The binder covers a largely hydrophobic surface of helices and loops, dotted with charged side chains, on a betaproteobacterial protein annotated as a twin-arginine translocation pathway signal.

Target sequence: MMRIHDQRPASPARRSLLKAGGGMALMGACTPLALAASEAPLTAGASALWEVWLDTLVPGAAQAGAVAYLDSQLRLPRDQRVLFLRYTDWSGSHAAFYLDGLAAVDRLSRALHGQGLLELSTQGRLALAGQIAAGAPPDWQGPPAGLFHFVCKADGADLVFGTERGIERLGLAYRAHIAPTLPWPVVG

Starting binder, 63 residues in two helices: MTNEEKRKRTQELLNEFRMKFGEGNRTYRKYAKSGEPKYAKRMEEIKEEMDKLFAEMMEVLDS

This is the structural model for those sequences.
Amino acid sequence: MMRIHDQRPASPARRSLLKAGGGMALMGACTPLALAASEAPLTAGASALWEVWLDTLVPGAAQAGAVAYLDSQLRLPRDQRVLFLRYTDWSGSHAAFYLDGLAAVDRLSRALHGQGLLELSTQGRLALAGQIAAGAPPDWQGPPAGLFHFVCKADGADLVFGTERGIERLGLAYRAHIAPTLPWPVVG
Amino acid sequence: MTNEEKRKRTQELLNEFRMKFGEGNRTYRKYAKSGEPKYAKRMEEIKEEMDKLFAEMMEVLDS
């Protein structure tokens, strides 16, 4: 009653081989690429969208260095980031969250206003941000729209008021910590 | 206000803003678990409170 094809050692022998071989293969394959792939997730296009989006939510964010801020944070190990997304229960890639959200904002801009985010007037951008904060149309294809707006606005506030560079660009002497915000309390 | 006073005040407001973000995240988790409208209402209140804290930080800088 044993099916011969069921004896294919998909289970015991395969698990033993994967345990013995997997660790060594990962170490050999990943070490130089992990250093090189400490990443530049922002293309020029994504950087332009991020700069405009964050400055729309939090005036001064572009001047405070919104692009450099996000780029530097995404290059850090996840547990060392100060992006507000780290403090949520978001389990997916942080880079994907921001990039997919920016793409969704730009698509929504085109759908509702006939132009991408970069081409909208300041008032058009503010109106778009309000629509996203209140809930996007059903064809939104990004992270949950309200969460995206909420997280990005918090990141922008932290950049503008919580970093030495942000405070300096607003013309105030900065003496406070630049250190990451304490971890977000979990439910409970 | 002096620049030092502005810096101290904006840091106080930013810390309160960060605490409100924490409350918002905890409230969202309760809403996601229960679906109760009181948590949705509280999330909107927290968002409004954070918007007020942000506006106050900007006013301090401009004073």

All structures and binding outcomes here are computed predictions, not measurements. Each mutant is built from, and compared with, the parent sequence, meaning the best design so far.

## Mutant 1

R18E+N25R+R26P+R29G, compared with the parent sequence, is predicted to reduce affinity. In the parent, R18 forms a salt bridge with target D158, and N25 hydrogen-bonds to the backbone of target Y87. The mutant cannot be placed reliably. Glutamate may repel D158, and proline and glycine may weaken the first helix, but these effects cannot be separated.

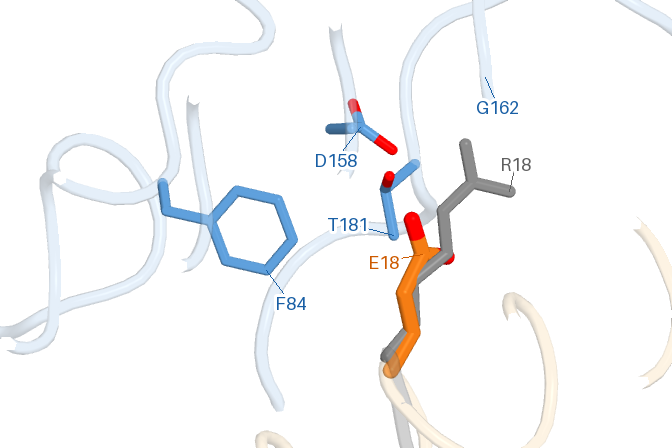
R18E overlaid on the parent pose near target F84 and D158, with the old side chain gray, the new one orange and target residues blue. Dashes in these pictures mark polar contacts in a single prediction; the text counts only contacts that most of the models share.

## Mutant 2

The R29Y variant is predicted to be a weaker binder than its parent. R29 rests against target V186, while the mutant's binding geometry is uncertain. This position may prefer a flexible, charged side chain to a rigid ring.

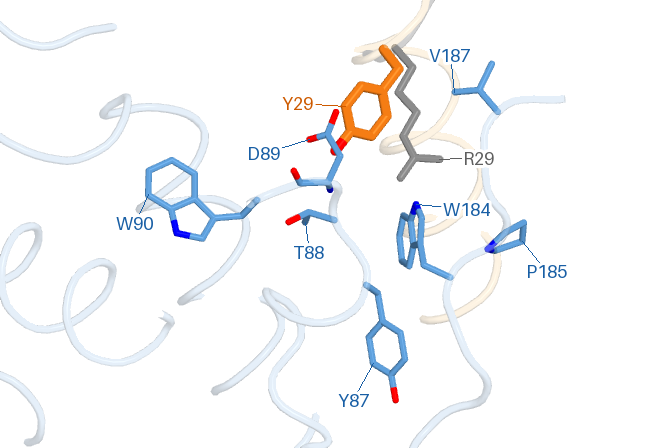
R29Y overlaid on the parent pose near target D89, W184 and P185.

## Mutant 3

Applied to this binder, R7M is predicted to be neutral for binding. Arginine lies against target Y174 and R175, whereas methionine meets target I167. One contact may compensate for the others, and R7 stays.

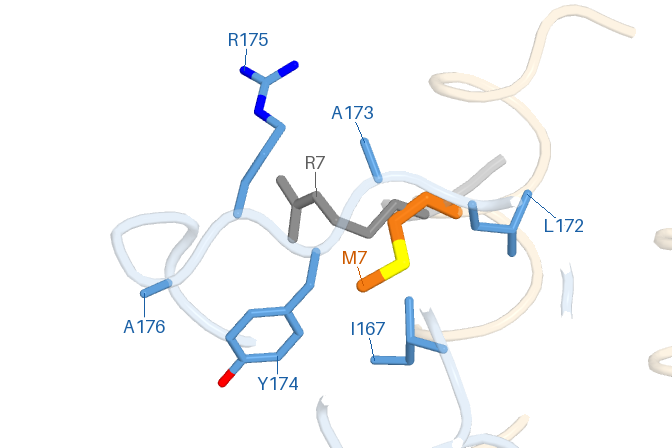
R7M beside target I167, Y174 and R175.

## Mutant 4

In the model, M58V renders the binder no more or less sticky. Methionine in the second helix leans on target F161, which the shorter valine only grazes. That contact seems to contribute little, and M58 stays.

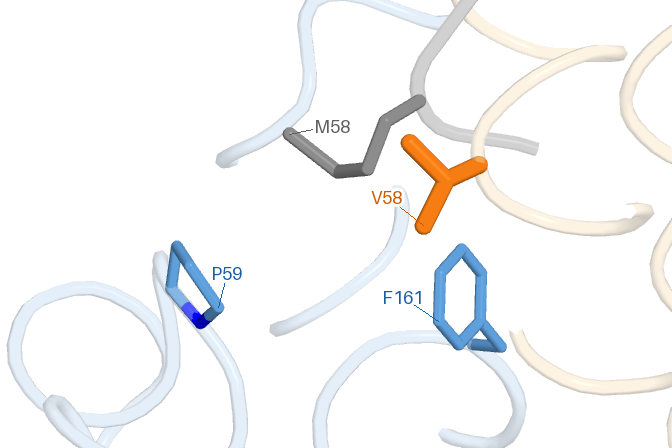
M58V beside target P59 and F161.

## Mutant 5

Put simply, F17A is expected to make this binder stick less tightly. The ring covers target A154 and A157, whose small side chains leave room for a large partner. No dependable complex emerges for the mutant, but alanine probably leaves that patch underfilled.

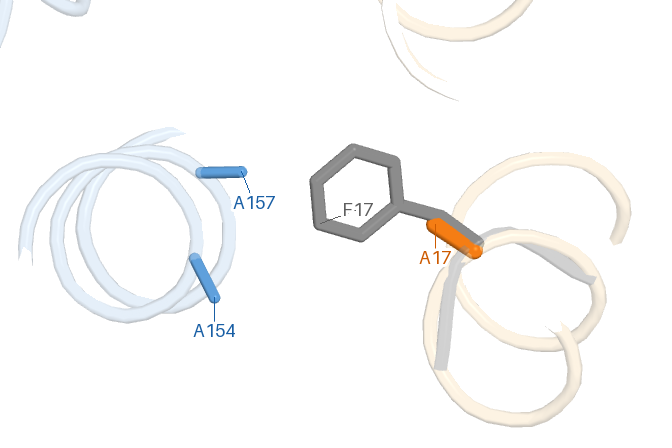
F17A overlaid on the parent pose near target A154 and A157.

## Mutant 6

R7Y+F17I+M50R+F54H is predicted to reduce affinity. In the parent, M50 touches target F150, and F54 sits against target V58, P59 and F161. Arginine and histidine may be too polar for these surfaces, although with several substitutions and an uncertain placement, none can be singled out.

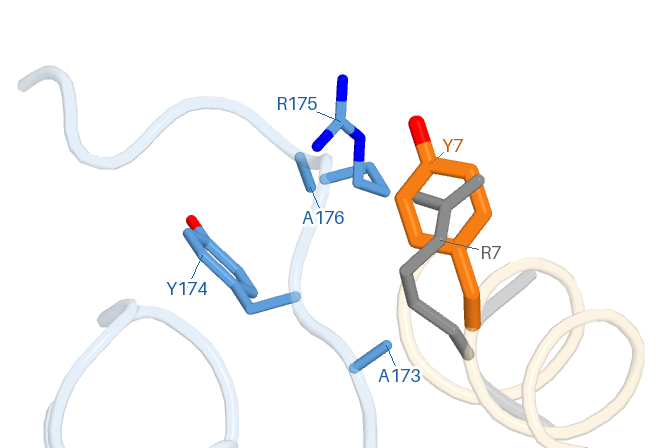
R7Y overlaid on the parent pose near target Y174 and R175.

## Mutant 7

Built from the parent sequence, Y28R is predicted to be the stronger binder. Tyrosine has no consistent partner, whereas arginine reaches target I4 and forms a salt bridge with target D89. The binder shifts, bringing N25 against target T88 and parting F21 from target W184. The new charge pair plausibly helps, and Y28R is carried forward.

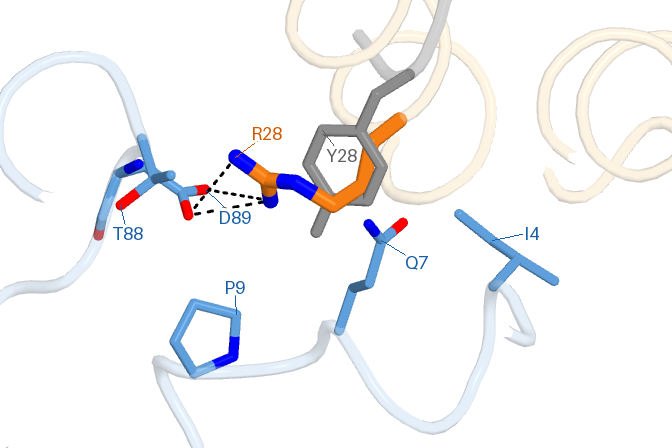
Y28R beside target I4, T88 and D89.

## Mutant 8

F54L is predicted to be highly beneficial for binding. In the current pose, phenylalanine touches target V58, K153, A157 and F161, and leucine keeps the same partners, so these contacts alone do not explain the gain. The smaller side chain may let the helices settle better: the binder moves, R7 meets target A173, and M43 meets target F150. F54L joins the parent sequence.

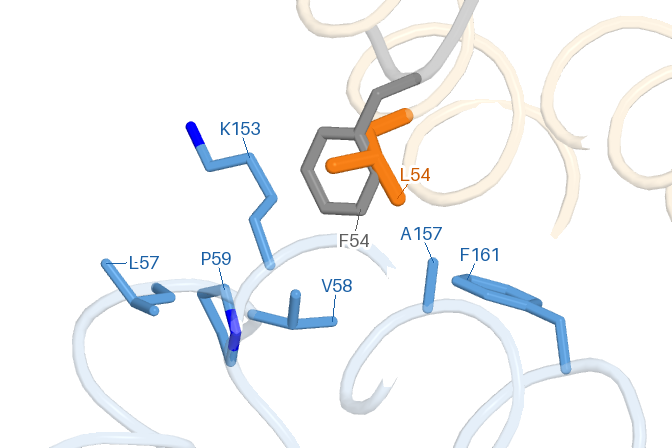
F54L among target V58, K153, A157 and F161.

## Mutant 9

As modelled, F21L renders the binder far less sticky. Phenylalanine nestles among target F84, T88, F150, V151 and A154. Leucine loses T88 and V151, and the contacts just gained by binder R7 and M43 also disappear. The same exchange that helps at position 54 apparently leaves this pocket underfilled.

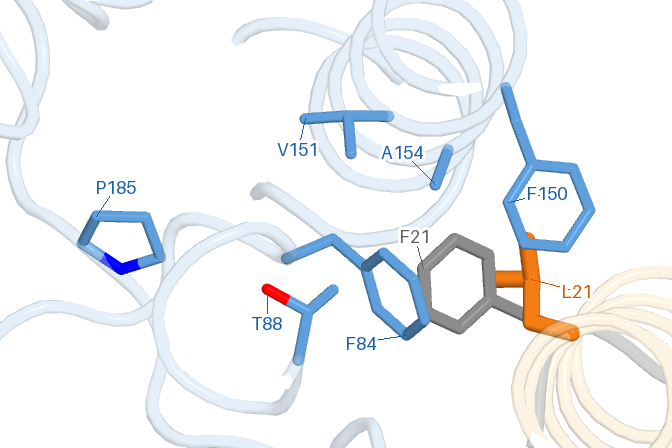
F21L among target F84, T88, F150, V151 and A154.

## Mutant 10

K6W+F21I+N25F+L54Y is expected to make the binder stick far less tightly. There is no trustworthy structure to inspect. However, the mutant removes the ring at 21 and restores one at 54, going against both preferences suggested by the preceding single substitutions.

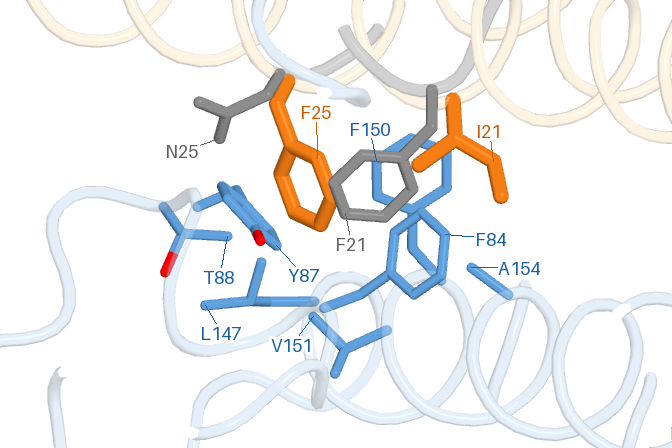
F21I and N25F overlaid on the parent pose near target F84, Y87 and F150.

## Mutant 11

N25I, compared with the parent sequence, is predicted to preserve affinity. Isoleucine gives up the hydrogen bond to target Y87, keeps target T88 and adds target F150. As the binder shifts, N3 and K6 leave target L172, and R7 loses its hydrogen bond to target A173. Gains and losses may cancel, and the parent is unchanged.

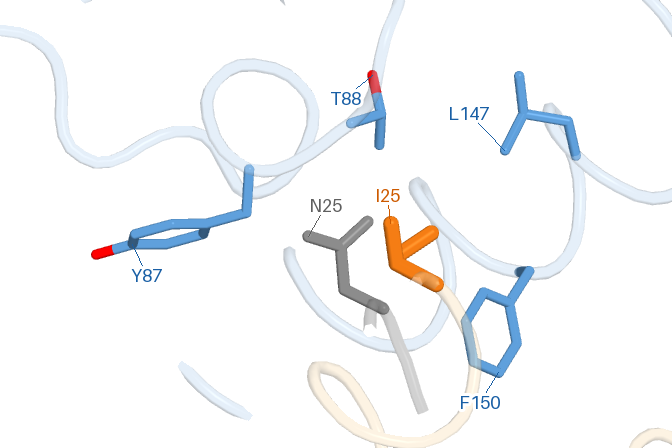
N25I beside target Y87, T88 and F150.

## Mutant 12

The T10I+N25I+M58Y+L61A variant is predicted to bind more strongly than its parent. I10 offers target F161 a more hydrophobic neighbour than threonine, and I25 again reaches target F150. Y58 lies against target P59 and F161 and hydrogen-bonds to the P59 backbone, while A61 retains only target L170. Elsewhere, R7 gains a hydrogen bond to the backbone of target L172, and R28 loses its bridge to target D89.

N25I alone is neutral, so the gain presumably involves the other substitutions or their combination. All four are carried forward.

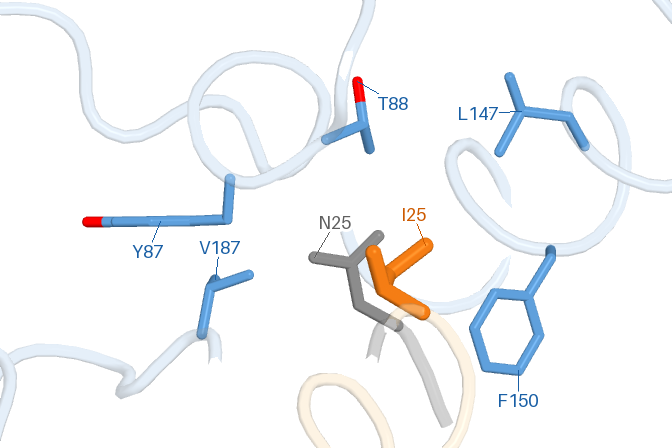
N25I near target T88, L147 and F150.

## Mutant 13

Applied to the new parent, I25M is predicted to be neutral for binding. Methionine keeps target T88 and F150 and extends to target L147. Its greater flexibility may offset the added contact, and I25 stays.

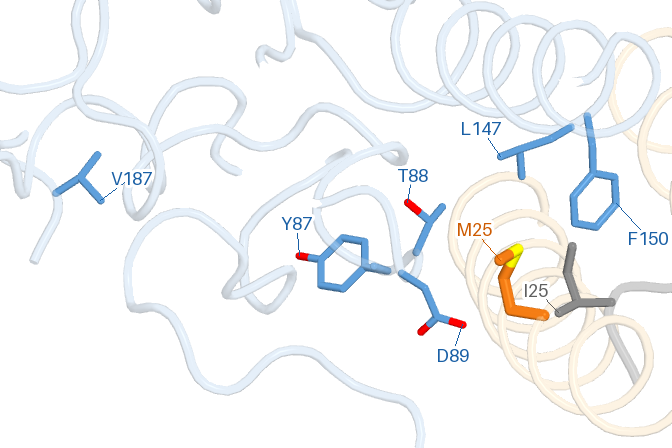
I25M beside target T88, L147 and F150.

## Mutant 14

In the model, N3Y+G24K+Y58I+A61L renders the binder far less sticky. Replacing N3 and Y58 removes hydrogen bonds to the backbones of target G171 and P59, and K24 brings a charged side chain against target F150. The binder shifts, and K6 and R7 let go of target L172. Any of these changes could contribute.

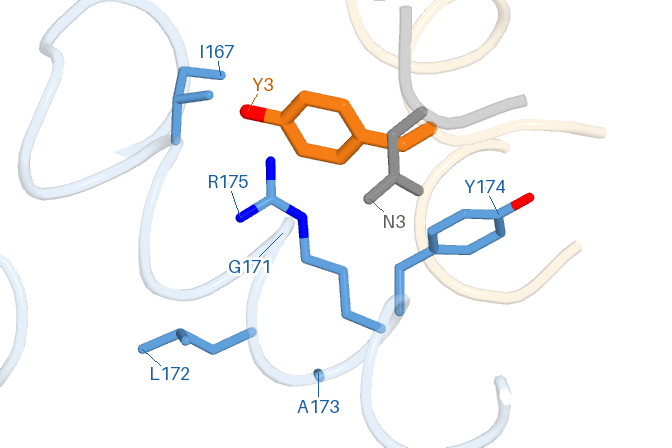
N3Y beside target G171, L172 and Y174.

## Mutant 15

Put simply, R7W is expected to make the binder stick much as before. Tryptophan lies against target I167 and R175 but gives up arginine's hydrogen bonds to the backbones of target L172 and A173. Binder Q11 gains one to the backbone of target F161, perhaps compensating. R7 stays.

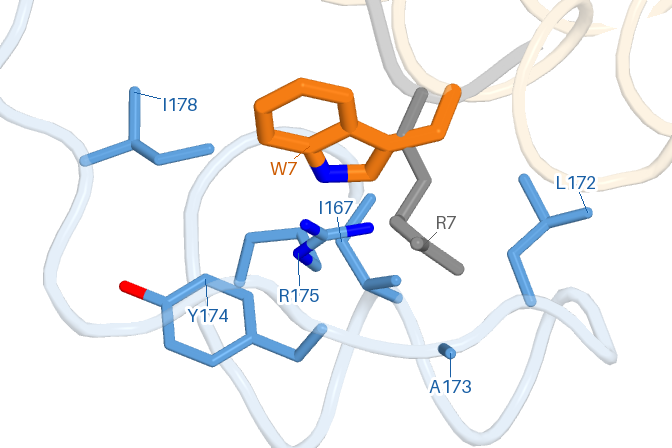
R7W beside target I167, L172, A173 and R175.

## Mutant 16

F17Y+M19R+K33E+V60T is predicted to preserve affinity. Tyrosine covers target A154 and A157 as phenylalanine does, although binder L14 loses touch with target A157. The other positions have no lasting target contact before or after, which may explain their tolerance. None of the substitutions is kept.

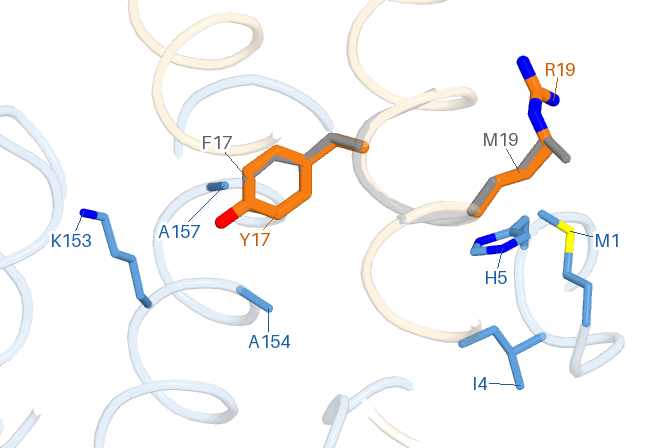
F17Y and M19R with target I4, H5, A154 and A157.

## Mutant 17

The R28V variant is predicted to bind neither more strongly nor more weakly than its parent. Valine trades target L147 for target M2. In this parent, binder R29 rather than R28 pairs with target D89, which may be why the arginine is now replaceable. The parent is unchanged.

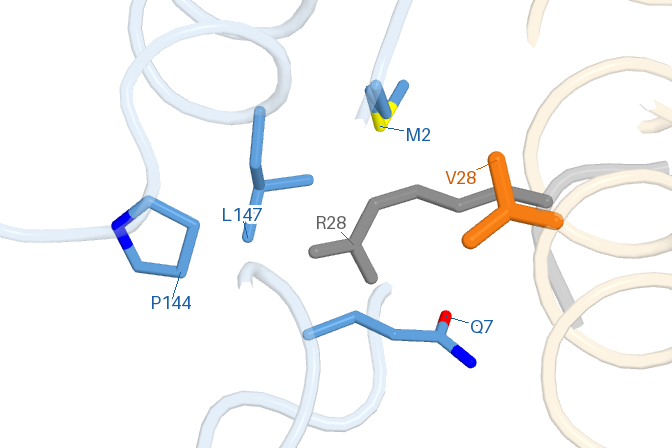
R28V with target M2, P144 and L147.

## What this target wants

The best design overall carries T10I+N25I+Y28R+F54L+M58Y+L61A. It has a confidently modelled interface and is predicted to bind far better than the start.

Final sequence: MTNEEKRKRIQELLNEFRMKFGEGIRTRRKYAKSGEPKYAKRMEEIKEEMDKLLAEMYEVADS

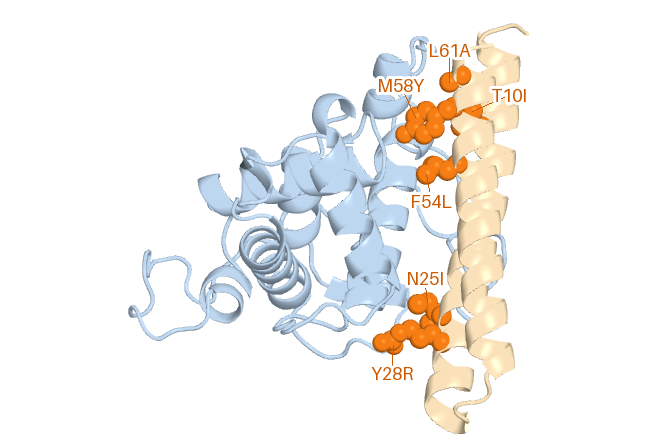
The final complex, with the target pale blue, the binder pale orange and side chains that differ from the start as orange spheres.

The predictions favor a hydrophobic core with side chains sized to each site. That means phenylalanine at binder position 21, among target F84, F150, V151 and A154, an aromatic ring at 17 over target A154 and A157, and leucine at 54 beside target F161. Binder I10, L14, M57 and Y58 also surround F161, while isoleucine or methionine at 25 meets target F150.

Around this core, the favored design pairs binder R18, R29 and D51 with target D158, D89 and K153, respectively, and uses N3, R7, K47 and Y58 to hydrogen-bond to the target backbone. Most of these links are not tested individually, and position 7 tolerates methionine or tryptophan.

The predictions argue against alanine at 17, leucine at 21, tyrosine at 29 and a return to phenylalanine at 54. Less directly, the combined mutants caution against an acid facing target D158, new charges against target F150, and proline or added glycine within the first helix.